Student: The target is the sulfur relay protein DsrC, from a Gammaproteobacteria bacterium: MIMLNINVSTTTTAHRCYQLLDAEGFLIDPYDWSPAFTEARAAERQLELTEKHWQLISLIRHKYLILGAIPPMRSVCKAIGFEKHELKEQFGSCLDIWRLAGLPYPGEEAKTYMS

The starting binder is this nanobody: QVQLQESGGGLVQAGGSLRLSCAASGGTSSLQYMGWFRQAPGKEREFVAASHWVEDDTYYADSVRGRFTISRDNAKNTVYLEMNSLKPEDTAVYYCAADRATTRRLSSPSEWDFWGQGTQVTVSS

Here is the predicted structure of the unmutated complex.
């Protein structure tokens, strides 16, 4: 479980993130997400967010929330321009990308494919 | 803060065409959607069109589908609305909008974070 322990009231969204995660570190309600959520999670990993990262976040949130689909994560990352070693080095797994994007627990079958 | 500037409005005869532009500046890297709304006198602001900022996905109100085309130029942080076969009913102030947060419904004005000042489009009979 990744716990975002932000006790600074510089933004309301960043302050709320700690209270909004499930036991495995997924955002319970994806509509509580904002860019500040992703920035805080990236900072925990010392990950600098680039335009490619924001494109990836926007794309998977769009596919999931608007189109109702769990995208094939490795293919999406490749299409955005991430190389295989970047994904492993920066995130570790597709499941960690899902957490960073502020999306809810994807279910056991999808979790298996994202691991 | 994202700032939006519309241009291209004006007076046109029914059946004519106009192209609106909206340039975005200030913090645009995390935009998810840009789009257009319009408000006619005495009516609520209504959705016209939206484009996802990354994917080639576009959305239109039923009243404009087939006549209006939204497009984007990410290098210029600009969205366009090409309006063809204009009708007097299209007369309204057209607003550019941008969204950085998750949108529950693209057609709902309350879901959009940033707004331009609007540009008047008048279609005469």

Tutor: Every structure and every shift in binding discussed here comes from computation, not measurement.

Student: Numbering each chain sequentially, take R104I in the binder's CDR3. Does it improve binding over the starting design?

Tutor: No, predicted binding declines. The change trades a long, charged side chain for a branched hydrophobic one, but neither design has a reliable pose, so no contact can explain it. The starting design remains the running best.

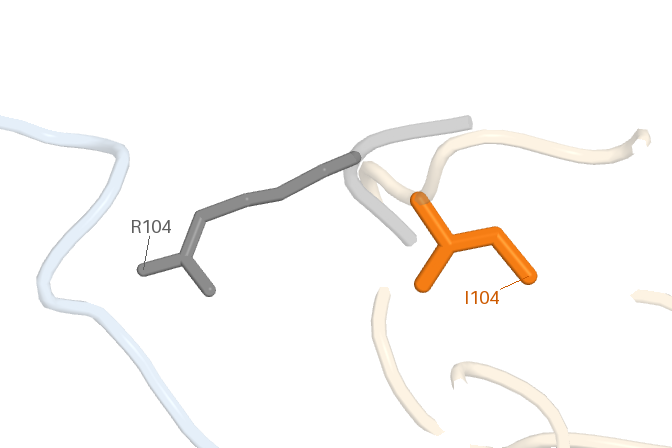
R104I, with the old binder laid onto the new pose, the old side chain gray and the new one orange; target residues, blue in these close-ups, are too distant to be drawn here. Each close-up shows one of several predicted models, with close polar atoms joined by dashes; the text goes by what most predictions agree on, which may be fewer bonds.

Student: How does Y33N, in CDR1, alter the interaction?

Tutor: The predicted interaction is diminished. Asparagine can still form hydrogen bonds but lacks tyrosine's broad ring. With both poses uncertain, I can't say what that ring touches. The binder keeps Y33.

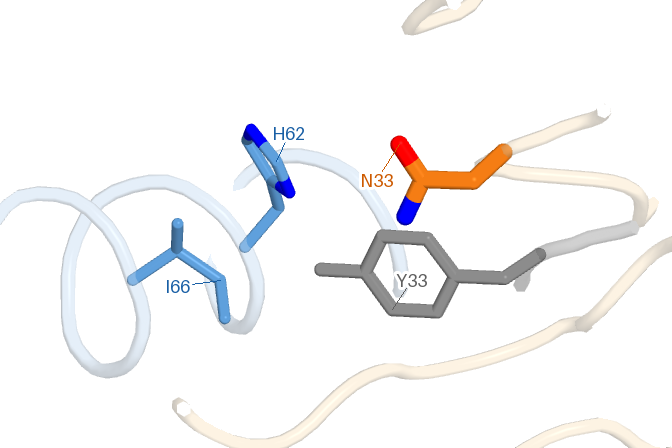
Y33N, with target residues H62 and I66.

Student: Rate S29R, also in CDR1.

Tutor: Beneficial, most likely. The model now settles on a credible pose, in which R29 lies against the target's W54. Arginine can rest its long chain and flat charged tip on an aromatic ring, which may give it a hold beyond serine's reach. This mutant becomes the running best.

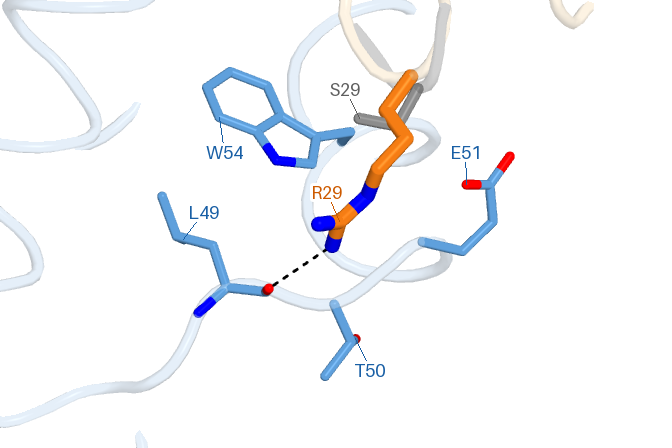
S29R, with target residues L49, T50, E51 and W54.

Student: Compared with the running best, does L31Y in CDR1 with T102W in CDR3 improve binding?

Tutor: No, predicted binding falls sharply. Beforehand, the binder's L31 only grazes target S58, while T102 nestles against target Y31 and L65 and hydrogen-bonds to R61. The mutant has no dependable pose. Two larger rings may crowd the interface, and tryptophan may be unable to keep that hydrogen bond, but the effects can't be separated. Both changes are dropped.

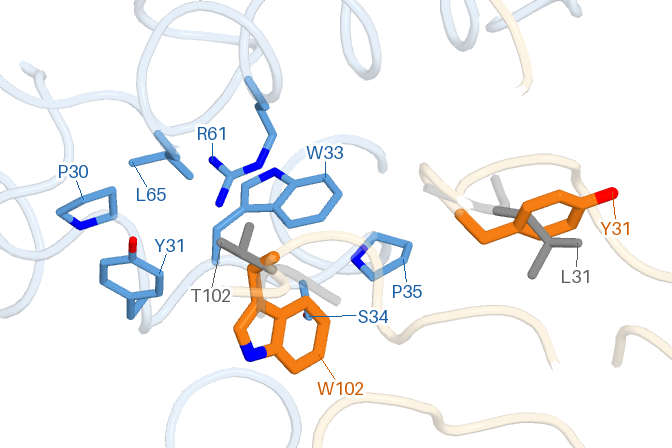
L31Y and T102W, with target residues P30, Y31, W33, S34, P35, R61 and L65.

Student: What does R29G do to the interaction?

Tutor: It weakens it, by the prediction. Glycine has no side chain to lay on target W54, and the pose becomes uncertain again, as it is with the original serine. That supports the idea that a long side chain helps here, and R29 stays.

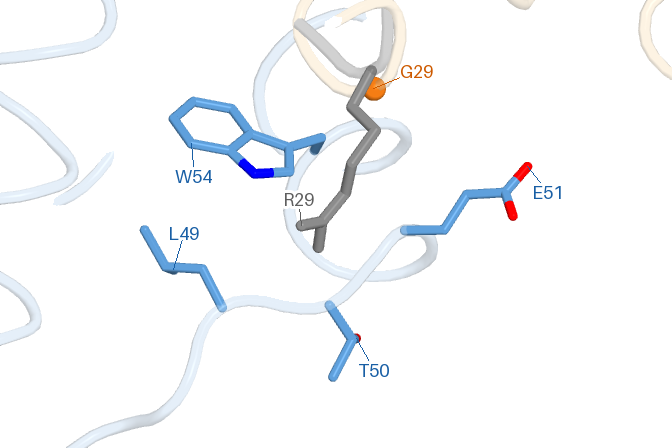
R29G, with target residues L49, T50, E51 and W54.

Student: How would you rate H52I in CDR2 together with T102N?

Tutor: Strongly beneficial, most likely. The binder's H52 touches target S58 and H62 and hydrogen-bonds to both the side chain and backbone of S58; I52 simply rests against H62. N102 keeps threonine's hydrogen bond to target R61 and its contact with Y31, trades L65 for W33, and adds hydrogen bonds to the backbone of Y31 and W33. An amide both donates and accepts hydrogen bonds, which may suit this spot.

Elsewhere, binder R29 gains a salt bridge to target E39, binder Q32 bonds to the backbone of target S58, and binder W53 meets target E51. The binder's S30, Q32 and D57 lose contacts with target P35, W33 and H62, respectively. Neither change can take the credit alone, and both enter the running best.

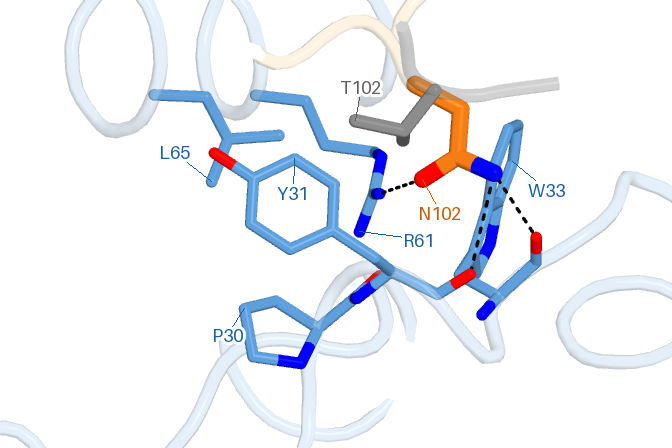
T102N, with target residues P30, Y31, W33, R61 and L65.

Student: Does R29S, restoring the original serine, bind better than the running best?

Tutor: No, binding is predicted to be much weaker. Serine is too short to cover target W54 and has no charge to pair with E39, and no trustworthy pose remains. The design still appears to depend on R29, which is retained.

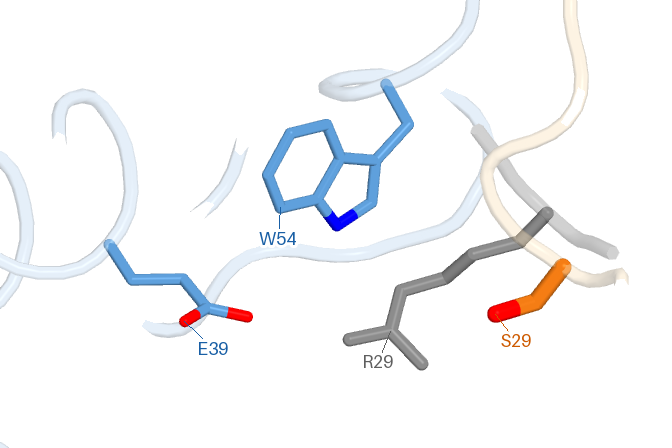
R29S, laid onto the earlier design's pose, with target residues E39 and W54.

Student: How does T103S, in CDR3, affect the interaction?

Tutor: The computed interaction is greatly diminished. T103 only brushes target Y31, L65 and I66, yet removing its methyl group leaves the pose unresolved. Such light contacts don't explain so large a loss; perhaps threonine's branching helps shape the loop. T103 stays.

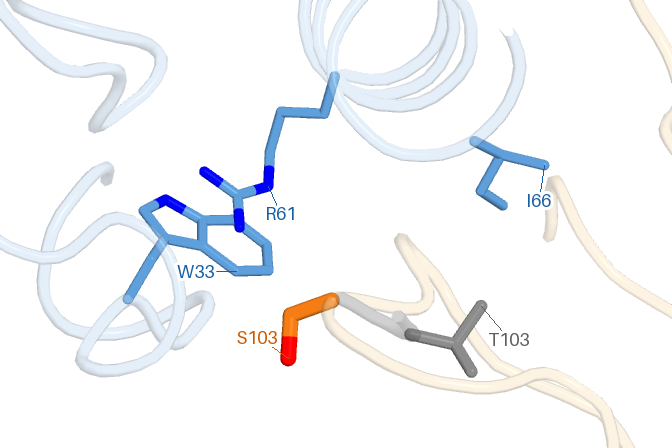
T103S, with target residues W33, R61 and I66.

Student: Rate L106F, further along CDR3.

Tutor: Very harmful, most likely. Both leucine and phenylalanine sit against target I66, while binder W53 loses its contact with target S58. The rigid ring may fit less well and shift the binder, though the contacts say little about the size of the drop. The running best keeps L106.

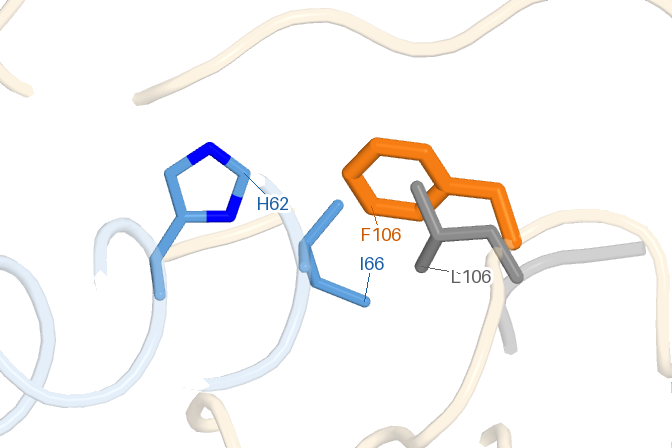
L106F, with target residues H62 and I66.

Student: Does Y59G, in CDR2, improve on the running best?

Tutor: No, expected binding declines steeply. The binder's Y59 both leans on target H62 and hydrogen-bonds to it. Glycine can supply neither side-chain contact and may also loosen the backbone, and the mutant has no convincing pose. Y59 is kept.

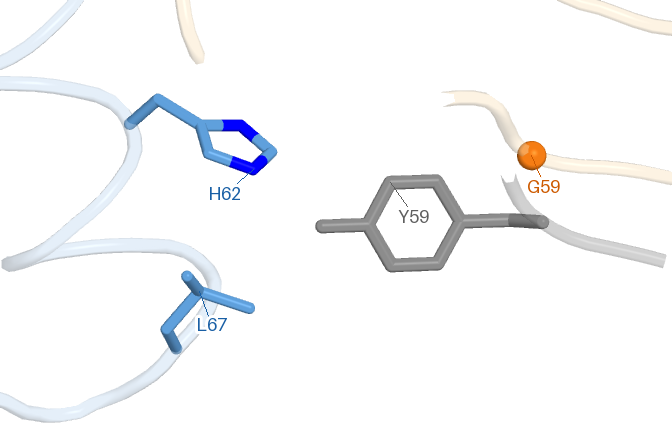
Y59G, with target residues H62 and L67.

Student: What happens to the interaction with Q32F, in CDR1?

Tutor: It is enhanced in the model. Q32 touches target S58 and hydrogen-bonds to its backbone. F32 gives up that bond but spreads across S58, L59 and H62, so covering this face of the helix seems worth more than one polar link. The binder's S30 also regains target P35 and its V54 reaches target I80, while its W53 leaves target E51, W54 and Q55. This is the new running best.

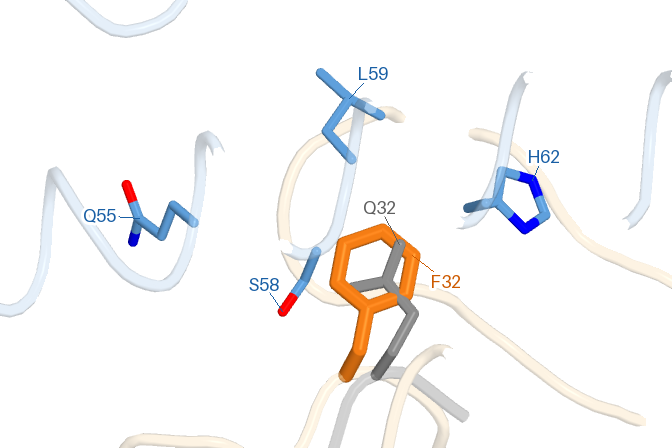
Q32F, with target residues Q55, S58, L59 and H62.

Student: What is your rating for W53R, in CDR2?

Tutor: Beneficial, most likely. By now the binder's W53 has no lasting contact with the target, whereas R53 forms a salt bridge with target E51. An idle ring gives way to a flexible positive side chain beside an acid, which plausibly explains the gain. Binder R29 also picks up target T50. R53 joins the running best.

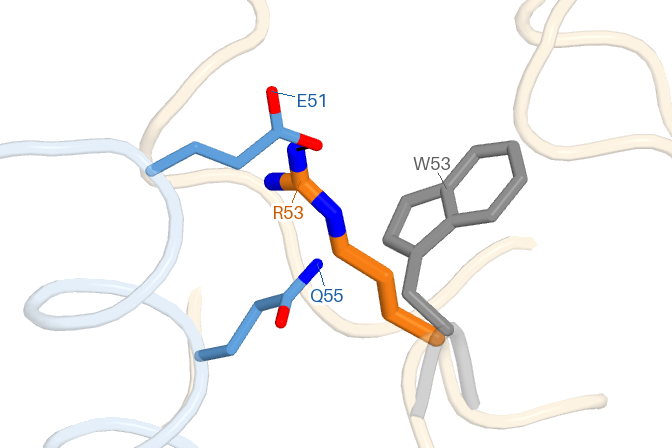
W53R, with target residues E51 and Q55.

Student: Does F32S combined with T103L bind better than the running best?

Tutor: No, predicted binding is far poorer. S32 touches and hydrogen-bonds to target S58 but abandons L59 and H62. L103, like threonine, only skims target Y31, L65 and I66. The binder's I52 gains target L59, and R53 gains target W54 and Q55, but binder R29 loses target T50, and binder E55 loses both target L59 and its salt bridge to K63. Losing the ring is a plausible cause, but position 103 is also sensitive despite its light contacts, so either could be responsible. Neither change is kept.

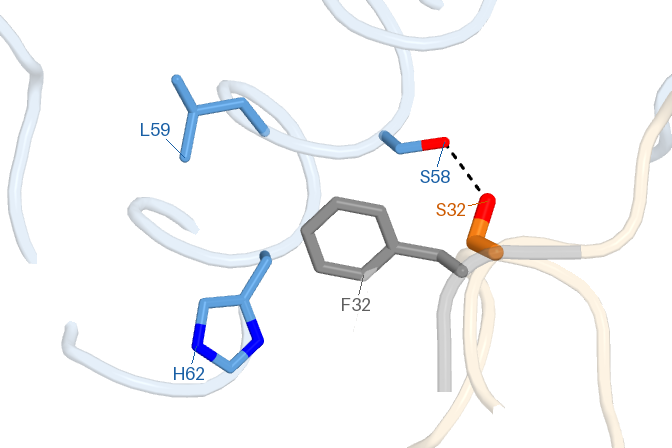
F32S, with target residues S58, L59 and H62.

Student: How does R100S, in CDR3, alter the interaction?

Tutor: It leaves the predicted interaction about the same. R100 rests on target P35, and serine touches both P35 and W33. The arginine has no salt bridge to lose, so its charge and length seem dispensable. With no clear gain, the running best keeps R100.

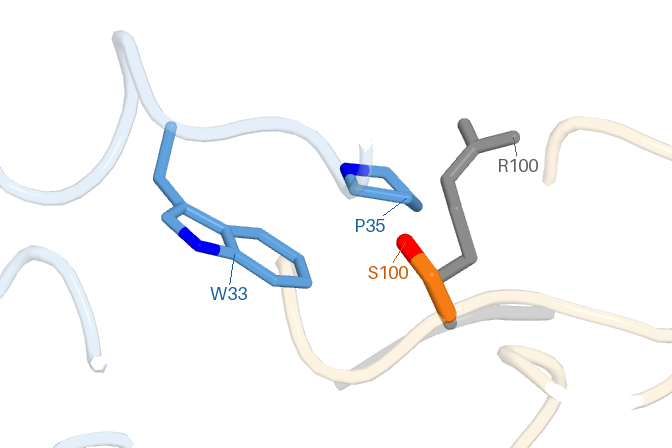
R100S, with target residues W33 and P35.

Student: Rate R104L.

Tutor: Very harmful, most likely. R104 lies against target Y31. Leucine keeps that contact and adds L65, while binder S30 loses target P35. The extra hydrophobic contact evidently doesn't ensure a better result. Since isoleucine also fares worse here, arginine's reach or its charge near an aromatic ring may matter. R104 stays.

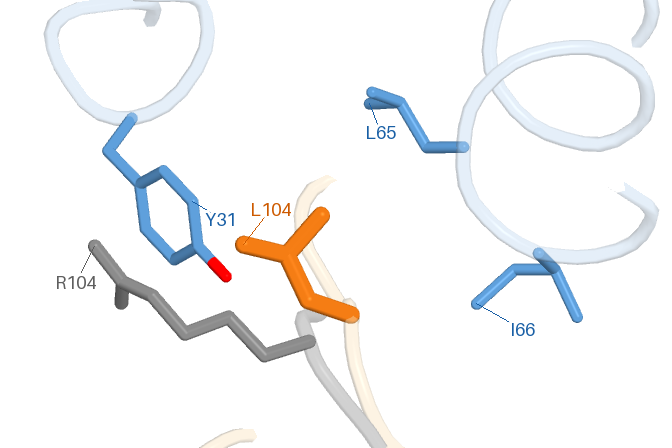
R104L, with target residues Y31, L65 and I66.

Student: Against the running best, does R100S with R105V, both in CDR3, improve binding?

Tutor: No, modelled binding declines. R100's contact with target P35 gives way to serine's faint touch on W33 and P35. R105 just reaches target I66, valine makes no consistent contact, and binder R29 loses target T50. Because R100S alone is about neutral, the loss points to R105V or to the combination, perhaps through loop shape or reduced positive charge. Neither is carried forward.

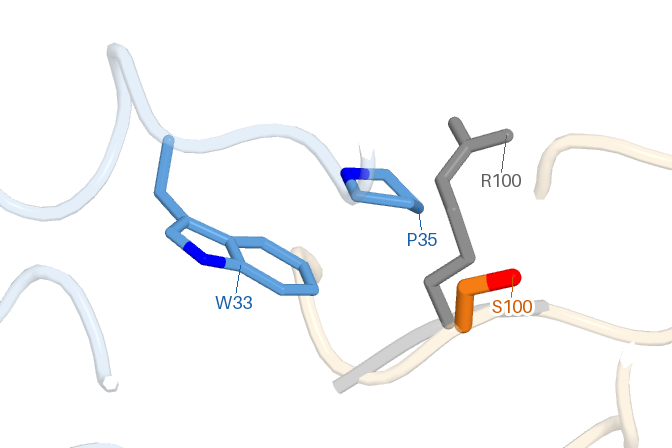
R100S, with target residues W33 and P35.

Student: Which design is best overall?

Tutor: The one carrying S29R, Q32F, H52I, W53R and T102N. It has a confident modelled interface and is predicted to bind far better than the starting design.

Its sequence is: QVQLQESGGGLVQAGGSLRLSCAASGGTRSLFYMGWFRQAPGKEREFVAASIRVEDDTYYADSVRGRFTISRDNAKNTVYLEMNSLKPEDTAVYYCAADRANTRRLSSPSEWDFWGQGTQVTVSS

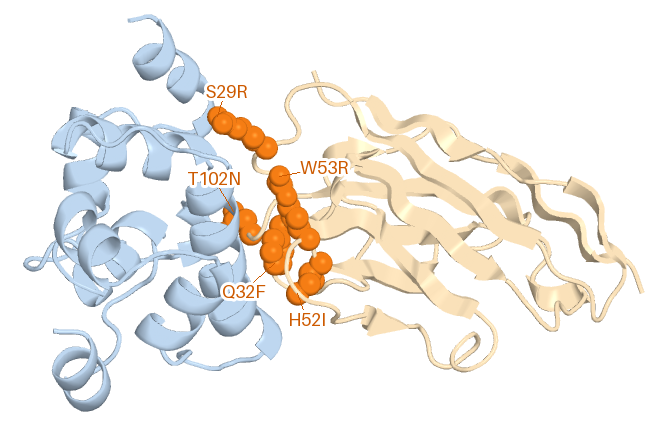
The whole final complex, with the target pale blue, the binder pale orange and the side chains that differ from the start as orange spheres.

Student: What does this target want from a binder?

Tutor: The predictions favor covering the target helix that carries S58, L59 and H62 with aromatic and hydrophobic side chains. The binder's F32 spans all three, I52 rests on H62, and binder Y33 and Y59 each add packing and a hydrogen bond to H62. Around that core they favor long, charged side chains: binder R29 on target T50 and W54, binder R53 paired with target E51, and binder E55 with target K63, though E55 itself is never varied.

In CDR3, the favored design has a compact polar residue, N102, bonding to target R61 and the backbone of W33, although its benefit is seen only together with I52. It also has arginine at 104 against target Y31 and leucine at 106 against target I66. Binder position 100 tolerates serine.

The predictions argue against shrinking binder positions 29, 33 or 59, putting isoleucine or leucine at 104, enlarging 106 to phenylalanine, or adding bulky rings at 31 and 102 together. They also favor leaving T103 alone, however little of the target it touches.